Q: A tyrosine sits next to last in the target, the glutaredoxin-like protein C5orf63 homolog from Nematocera. How does this nanobody meet it?

Target sequence: MRRVFPWSCRRHSHRGKPTVTLFSTEACTLCHDVVQELQPFQERIELEVVDIGRKENVRFLRLYRYDIPVIFLNGEFISEHRLNLQLFRRKLEEFELYE

Starting nanobody: EVQLVESGGGLVQAGGSLRLSCAASGRTSSIQAMGWFRQAPGKERTFVARINWKDGSTYYADSVKGRFTISRDNAKNTVYLQMNSLKPEDTAIYYCAARVREGPNDFEIYWGQGTQVTVSS

Folding the sequences together gives this model.
């Protein structure tokens, strides 16, 4: 069952690089691993890291605190706890081939 | 299911040209787009160019813009990549890809086996 992206789509019809949204905290070692795994893709994505430990992000704490890292690509859920690299590549390629 | 057959790869000197072809067969009526990706040794496979199958619009990676041209022959379900002004950094295995609609919000990418392009200086 897919998780729902928590805010409205910000890039519908935009022809640029897709946005990867990573819900994380500063102390999360698994989240840091995901950032490292995303390094080969840095020219193909815009990475947005959302620190759910910050006061302005408290609404995400209730959604994700036990599941971080939580990763979305252009609002589509990819995975939680770790990066599903195979699915990520497929979805990135799907975006790039068509948009 | 869709099958893709690539051709046209080879060895060429820098500044030269090559034309890649990719013919699609099988259930081709649901093709939405076709395109090319490439993979250099030790690198992630990366986007090169695509063409939308309905409106013919094209999109290119910045690194090939102005040098490469993607085109299609819808009657033959074939996509072409004309590569001009080739550089050693264009050396890679080039993969044809097709995005195919399998159902509502259900899409599949089909890949060819790849064709080697080697650009010598």
């Amino acid at each position: 069952m897919r998780r729902v992206f928590p805010w409205s789509c910000r890039r519908h019809s935009h022809r640029g690089k897709p946005t990867v949204t990573l819900f994380s905290t500063e102390a999360c070692t698994l989240c840091h691993d995901v950032v490292q795994e995303l390094q080969p893709f840095q020219e193909r994505i815009e990475l947005e890291v959302v620190d759910i430990g910050r006061k302005e992000n408290v609404r995400f704490l209730r959604l994700y605190r036990y599941d971080i890292p939580v990763i979305f690509l252009n609002g589509e859920f990819i995975s939680e706890h770790r990066l599903n690299l195979q699915l990520f590549r497929r979805k990135l390629e799907e975006f790039e081939l068509y948009e | 299911e869709v099958q893709l057959v690539e051709s046209g790869g080879g060895l060429v000197q820098a500044g030269g040209s090559l034309r890649l072809s990719c013919a699609a067969s099988g259930r081709t009526s649901s093709i939405q787009a076709m395109g090319w990706f490439r993979q250099a040794p030790g690198k992630e496979r990366t986007f090169v160019a695509r063409i939308n199958w309905k409106d013919g619009s094209t999109y290119y990676a910045d690194s090939v813009k102005g040098r490469f041209t993607i085109s299609r022959d819808n009657a033959k379900n074939t996509v072409y990549l004309q590569m001009n002004s080739l550089k050693p950094e264009d050396t890679a295995i080039y993969y044809c890809a097709a995005r195919v609609r399998e159902g509502p919000n259900d899409f599949e990418i089909y890949w060819g086996q790849g064709t080697q392009v080697t650009v010598s200086s």

A: That is target Tyr98, at the end of a helix carrying Glu93, Glu94, Glu96 and Leu97. The binder's CDR loops gather around target Leu97 and Tyr98, while its framework residues Glu44 and Arg45 form salt bridges with target Arg89 and Glu93, respectively. Numbering is sequential along each chain. All structures and binding effects here are predicted rather than measured.

Q: In the binder, Asn52 grazes target Tyr98 and Ala97 rests on target Leu97. What about Asn52 to Arg with Ala97 to Tyr?

A: Computed binding drops sharply. No reliable pose emerges; perhaps tyrosine cannot fit where alanine did.

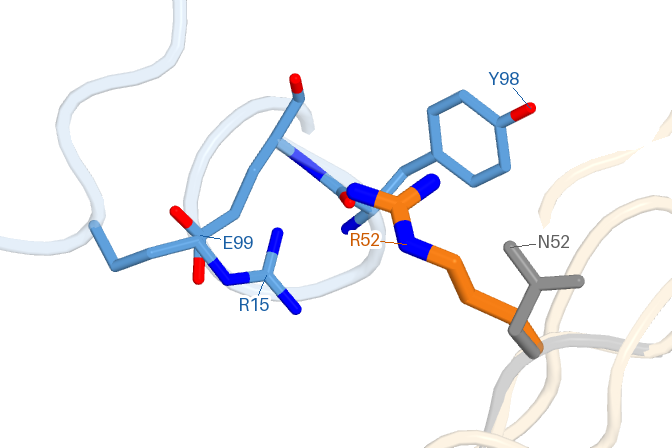
Asn52 to Arg, overlaid on the reference pose, with the old side chain gray, the new orange, and target Arg15, Tyr98 and Glu99 blue. Only one of the repeated predictions is pictured each time, with dashes for its possible hydrogen bonds; the description keeps to bonds found in a majority of the models.

Q: And Met34 to Gln with Phe107 to Trp? Met34 brushes target Leu97, and Phe107 brushes target Arg90 and Glu94.

A: Predicted binding is about the same, so the starting design remains the reference. Gln34 stays marginal and Trp107 makes no steady contact, suggesting neither contributes much here.

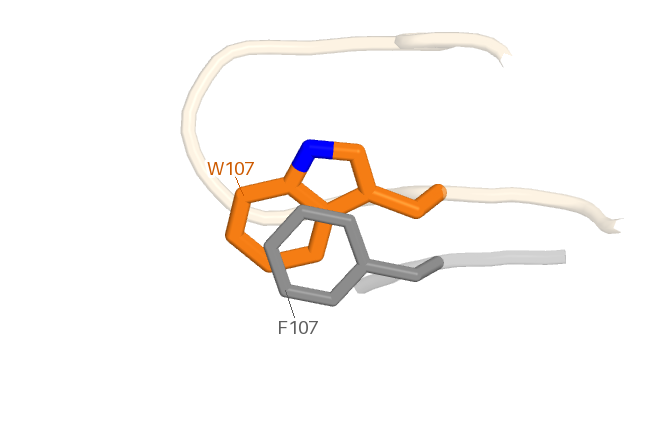
Phe107 to Trp, with no target residue close enough to draw.

Q: What about Asn52 to Lys with Arg99 to His? Arg99 hydrogen-bonds to the backbone of target Glu94 and lies against Leu97 and Tyr98.

A: This mutant is predicted to bind better and becomes the reference. His99 keeps the packing without the bond, while Lys52 meets target Tyr98 and bonds to its backbone. Lysine's reach may help, though neither mutation is isolated.

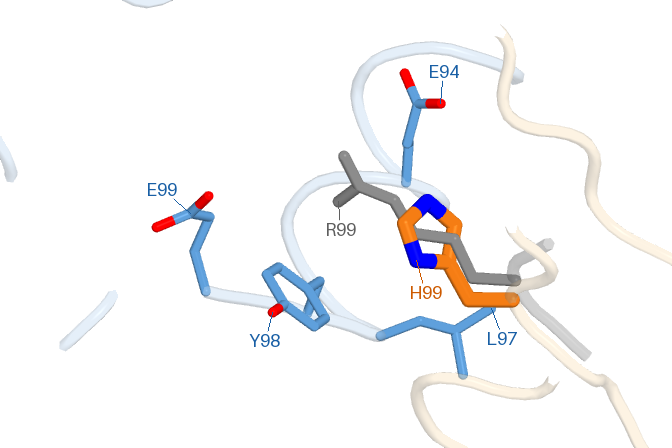
Arg99 to His beside target Glu94, Leu97 and Tyr98.

Q: Binder Arg50 lies against target Leu97 and bonds to the backbone there and at Glu99. Suppose Arg50 to Val accompanies Lys52 to Pro, replacing that partner of target Tyr98?

A: Computed binding goes far down. The mutant has no dependable pose, plausibly because neither new side chain can donate a hydrogen bond.

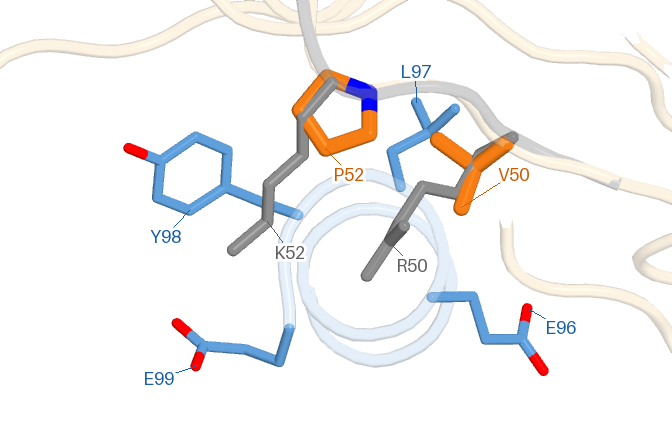
Arg50 to Val and Lys52 to Pro, overlaid on the reference pose near target Glu96 through Glu99.

Q: How about Ala33 to Ser with Met34 to Ile? Both old residues skim target Leu97, and Ala33 also skims target Tyr98.

A: Computed binding goes up, and both mutations join the reference. Ser33 bonds to the backbone of target Leu97 while Ile34 stays peripheral, making the hydroxyl the likelier contributor.

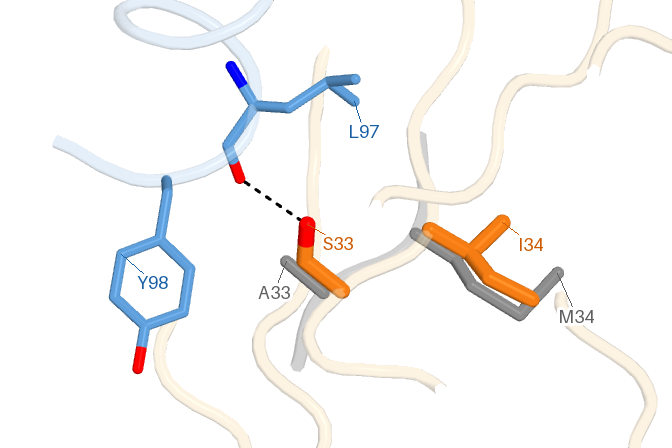
Ala33 to Ser and Met34 to Ile beside target Leu97 and Tyr98.

Q: Binder Tyr59 bonds to the backbone of Arg15, in a target loop. What of Tyr59 to Gln, with Arg50 to Leu beside target Leu97 and Glu99?

A: The mutant is predicted to bind much worse. It cannot be placed confidently, possibly because backbone bonds to two parts of the target go at once.

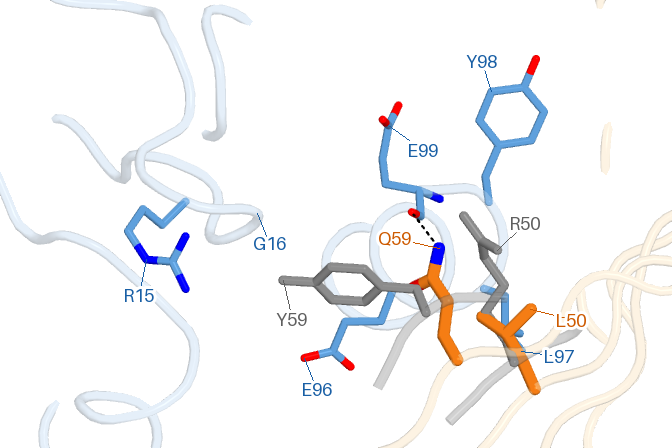
Arg50 to Leu and Tyr59 to Gln near target Arg15, Leu97 and Glu99.

Q: And Ser33 to Asn with Tyr59 to Glu, replacing the partners of target Leu97 and Arg15?

A: Computed binding falls steeply. Asn33 keeps the bond to target Leu97, but Glu59 leaves the loop and only grazes target Glu99, where like charges may repel. Binder Lys52 also loses its backbone bond.

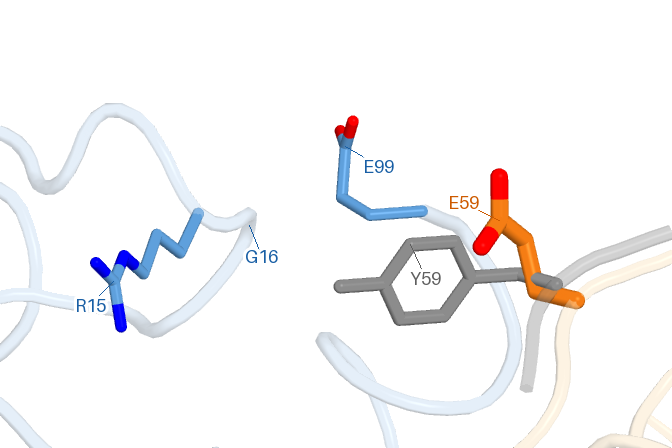
Tyr59 to Glu near target Arg15, Gly16 and Glu99.

Q: At those same contacts, what about Ser33 to Gly with Tyr59 to Trp?

A: Predicted binding hardly changes, and the reference stays. Trp59 lies against target Arg15 and Gly16, perhaps offsetting the backbone bonds lost from binder positions 33, 50, 52 and 59.

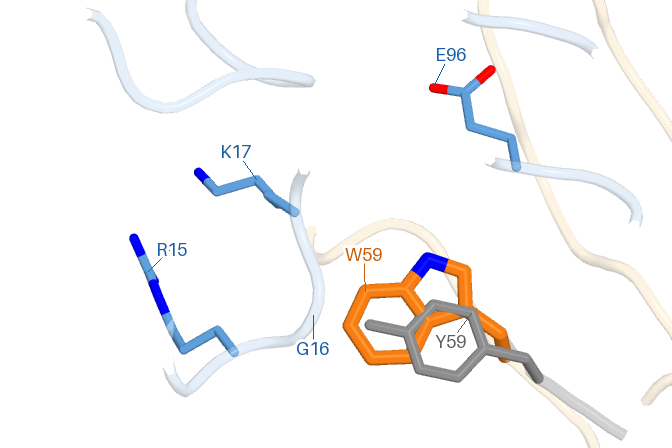
Tyr59 to Trp near target Arg15, Gly16 and Lys17.

Q: Binder Gln32 now has no steady contact, and Gly35 just reaches target Leu97. What do Gln32 to Val and Gly35 to Val do?

A: They bring computed binding far down. No trustworthy pose shows why, but a branched side chain at 35 might crowd target Leu97.

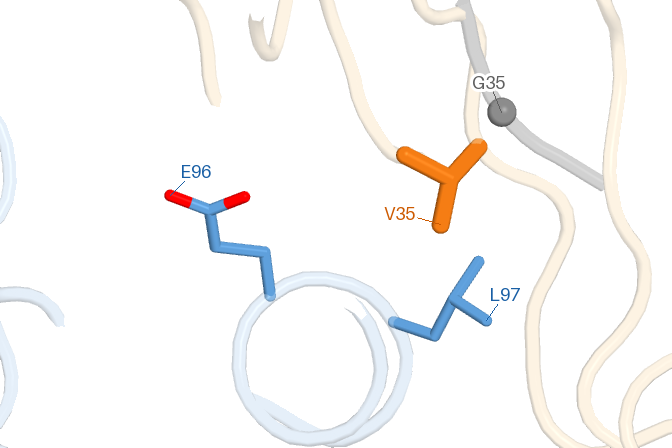
Gly35 to Val beside target Glu96 and Leu97.

Q: What about Gly35 to Asn, next to target Leu97, with Tyr59 to Phe, at the bond to target Arg15?

A: This pair is predicted to bind far worse. Its placement is uncertain; added bulk at 35 or the missing hydroxyl at 59 could be responsible.

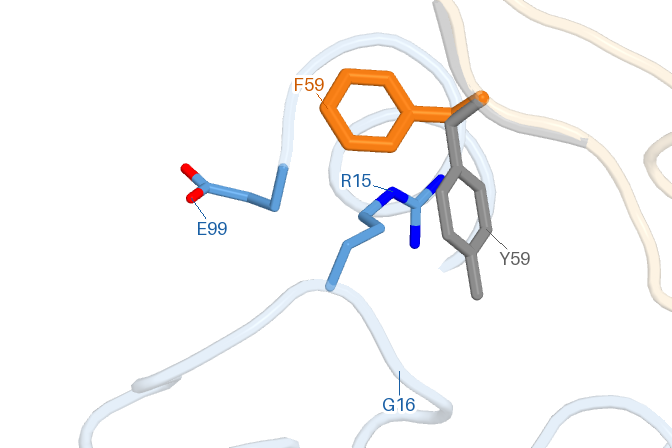
Tyr59 to Phe, overlaid on the reference pose near target Arg15, Gly16 and Glu99.

Q: And Gln32 to His with His99 to Leu? Gln32 lacks a steady partner, while His99 rests on target Leu97 and Tyr98.

A: Computed binding goes up, making this the reference. His32 packs against target Tyr98 and bonds to its backbone, Leu99 keeps both contacts, and binder Phe107 joins in on that tyrosine. Enclosing it more fully may outweigh the losses, which include binder Arg50's bond to target Leu97. The two mutations' contributions cannot be separated.

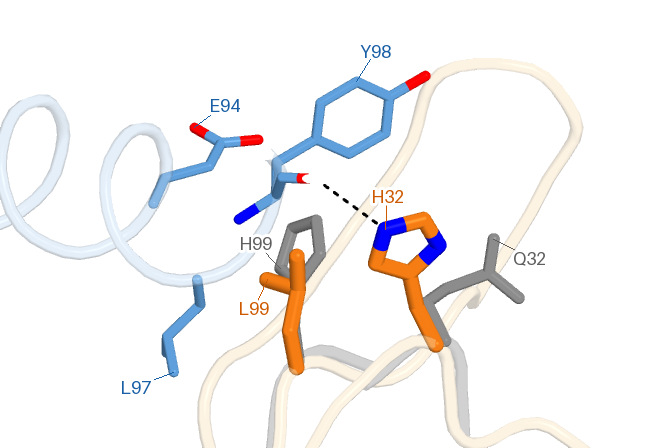
His99 to Leu and Gln32 to His around target Glu94, Leu97 and Tyr98.

Q: What about Arg50 to Tyr with Ile109 to Met? Arg50 still touches target Leu97 and bonds to Glu99; Ile109 covers target Glu93, Glu94 and Leu97.

A: Predicted binding is much weaker. No convincing pose appears; a rigid ring may be a poor substitute for arginine's flexible reach.

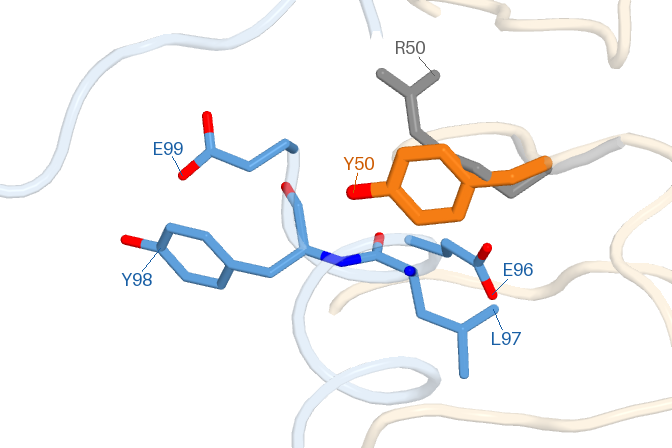
Arg50 to Tyr, overlaid on the reference pose near target Glu96 through Glu99.

Q: Binder Tyr59 now bonds to the backbone of target Arg15 and Gly16, and binder Leu99 spans target Leu97 and Tyr98. How do Tyr59 to Thr and Leu99 to Ser fare?

A: Computed binding goes down. Thr59 loses the loop bonds and Ser99 loses target Tyr98, so both are probably too short.

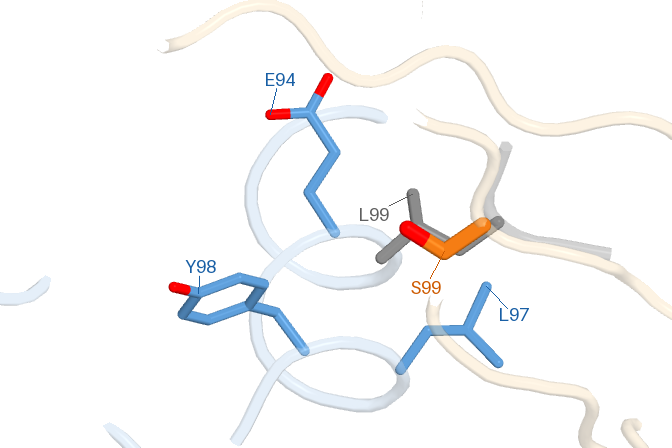
Leu99 to Ser beside target Glu94, Leu97 and Tyr98.

Q: And Arg50 to Ile with Tyr59 to Phe, at the bonds to target Glu99, Arg15 and Gly16?

A: The mutant is predicted to bind far worse. Ile50 still meets target Leu97, but neither new side chain hydrogen-bonds, and Phe59 has no steady contact. Packing seems insufficient, even with binder Lys52 picking up target Glu99.

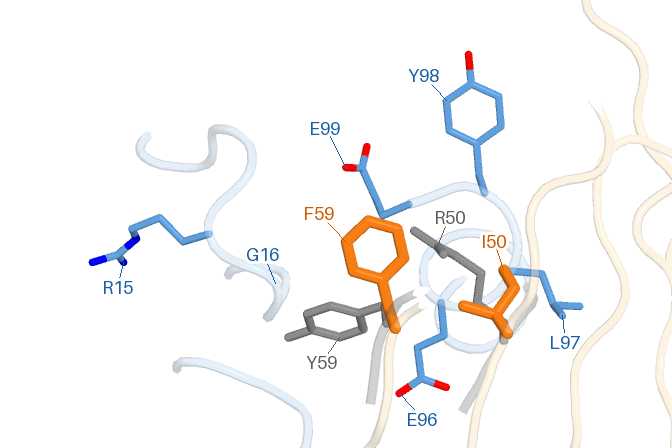
Arg50 to Ile and Tyr59 to Phe near target Arg15, Gly16, Leu97 and Glu99.

Q: What of Phe107 to Val, at target Tyr98, with Ile109 to His, over target Glu93, Glu94 and Leu97?

A: Computed binding drops a long way. Val107 meets target Glu94 instead, His109 meets target Arg90 and Glu94, and binder His32 loses its backbone bond. Reduced cover for target Leu97 and Tyr98 is a likely cause.

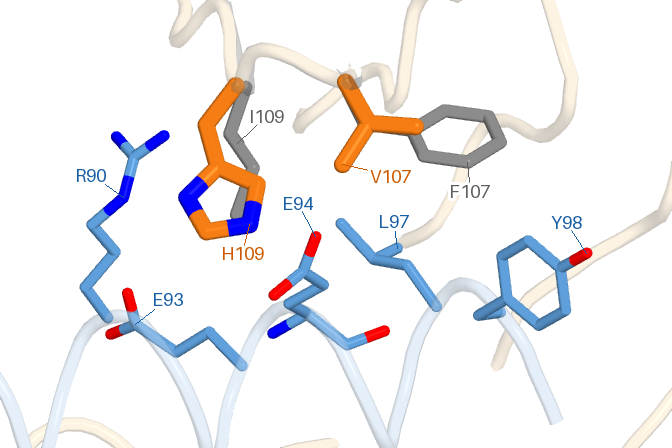
Ile109 to His and Phe107 to Val near target Arg90, Glu94, Leu97 and Tyr98.

Q: Suppose Gly35 to Glu, bordering target Leu97, comes with Tyr59 to Phe, at the target loop bonds?

A: Much weaker binding is predicted. The pose is unresolved; burying a charge beside leucine could compound the loss of the hydroxyl.

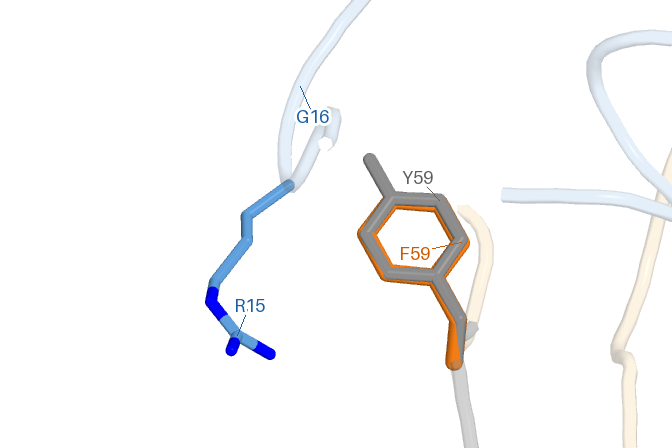
Tyr59 to Phe, overlaid on the reference pose near target Arg15 and Gly16.

Q: And His32 to Ala with Ser33 to Glu, replacing the backbone partners of target Tyr98 and Leu97?

A: Computed binding goes down heavily. There is no reliable pose to inspect, but alanine lacks the ring, and glutamate is unlikely to replace serine as a hydrogen-bond donor.

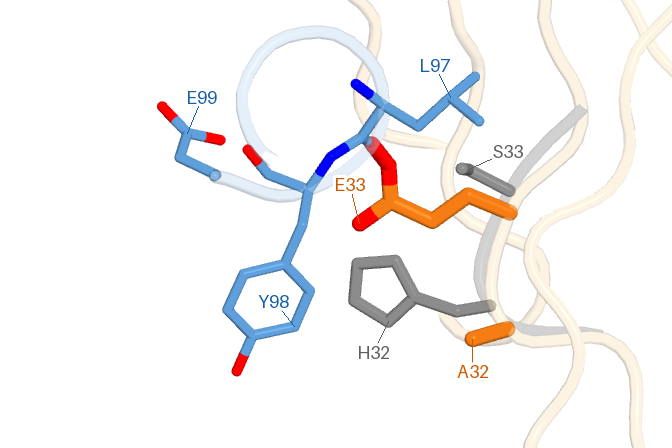
Ser33 to Glu and His32 to Ala near target Leu97, Tyr98 and Glu99.

Q: Which design comes out best?

A: The one carrying Gln32 to His, Ala33 to Ser, Met34 to Ile, Asn52 to Lys and Arg99 to Leu. It is predicted to bind far better than the start, with a confidently modelled interface.

Final sequence: EVQLVESGGGLVQAGGSLRLSCAASGRTSSIHSIGWFRQAPGKERTFVARIKWKDGSTYYADSVKGRFTISRDNAKNTVYLQMNSLKPEDTAIYYCAALVREGPNDFEIYWGQGTQVTVSS

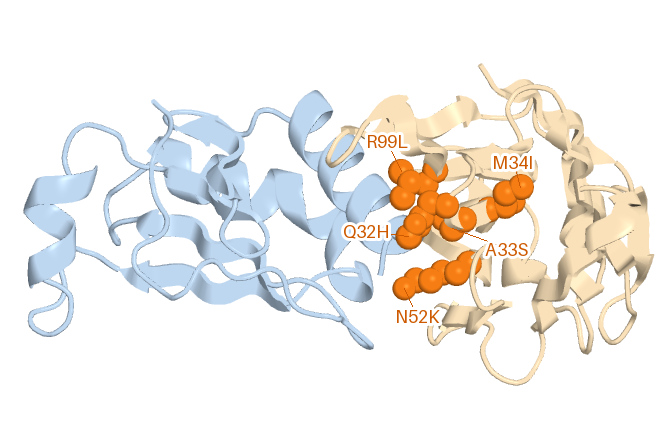
The final complex, with the target pale blue, the binder pale orange and side chains that differ from the start as orange spheres.

Q: What does this target want from a binder?

A: The predictions favor nonpolar cover for target Leu97 and Tyr98, from binder Leu99, Phe107 and Ile109. They also favor hydrogen-bond donors along the target's terminal backbone: a ring at His32, a small hydroxyl at Ser33, and long basic side chains at Arg50 and Lys52. Binder Tyr59 holds the target loop, where tryptophan may also serve, and the unmutated framework keeps its salt bridges.

Because the mutations come in pairs, single-position lessons are inferences. Still, the predictions argue against replacing binder Arg50, enlarging Gly35, going bigger than serine at 33, putting phenylalanine or smaller polar residues at 59, or giving up the nonpolar bulk at 99, 107 and 109.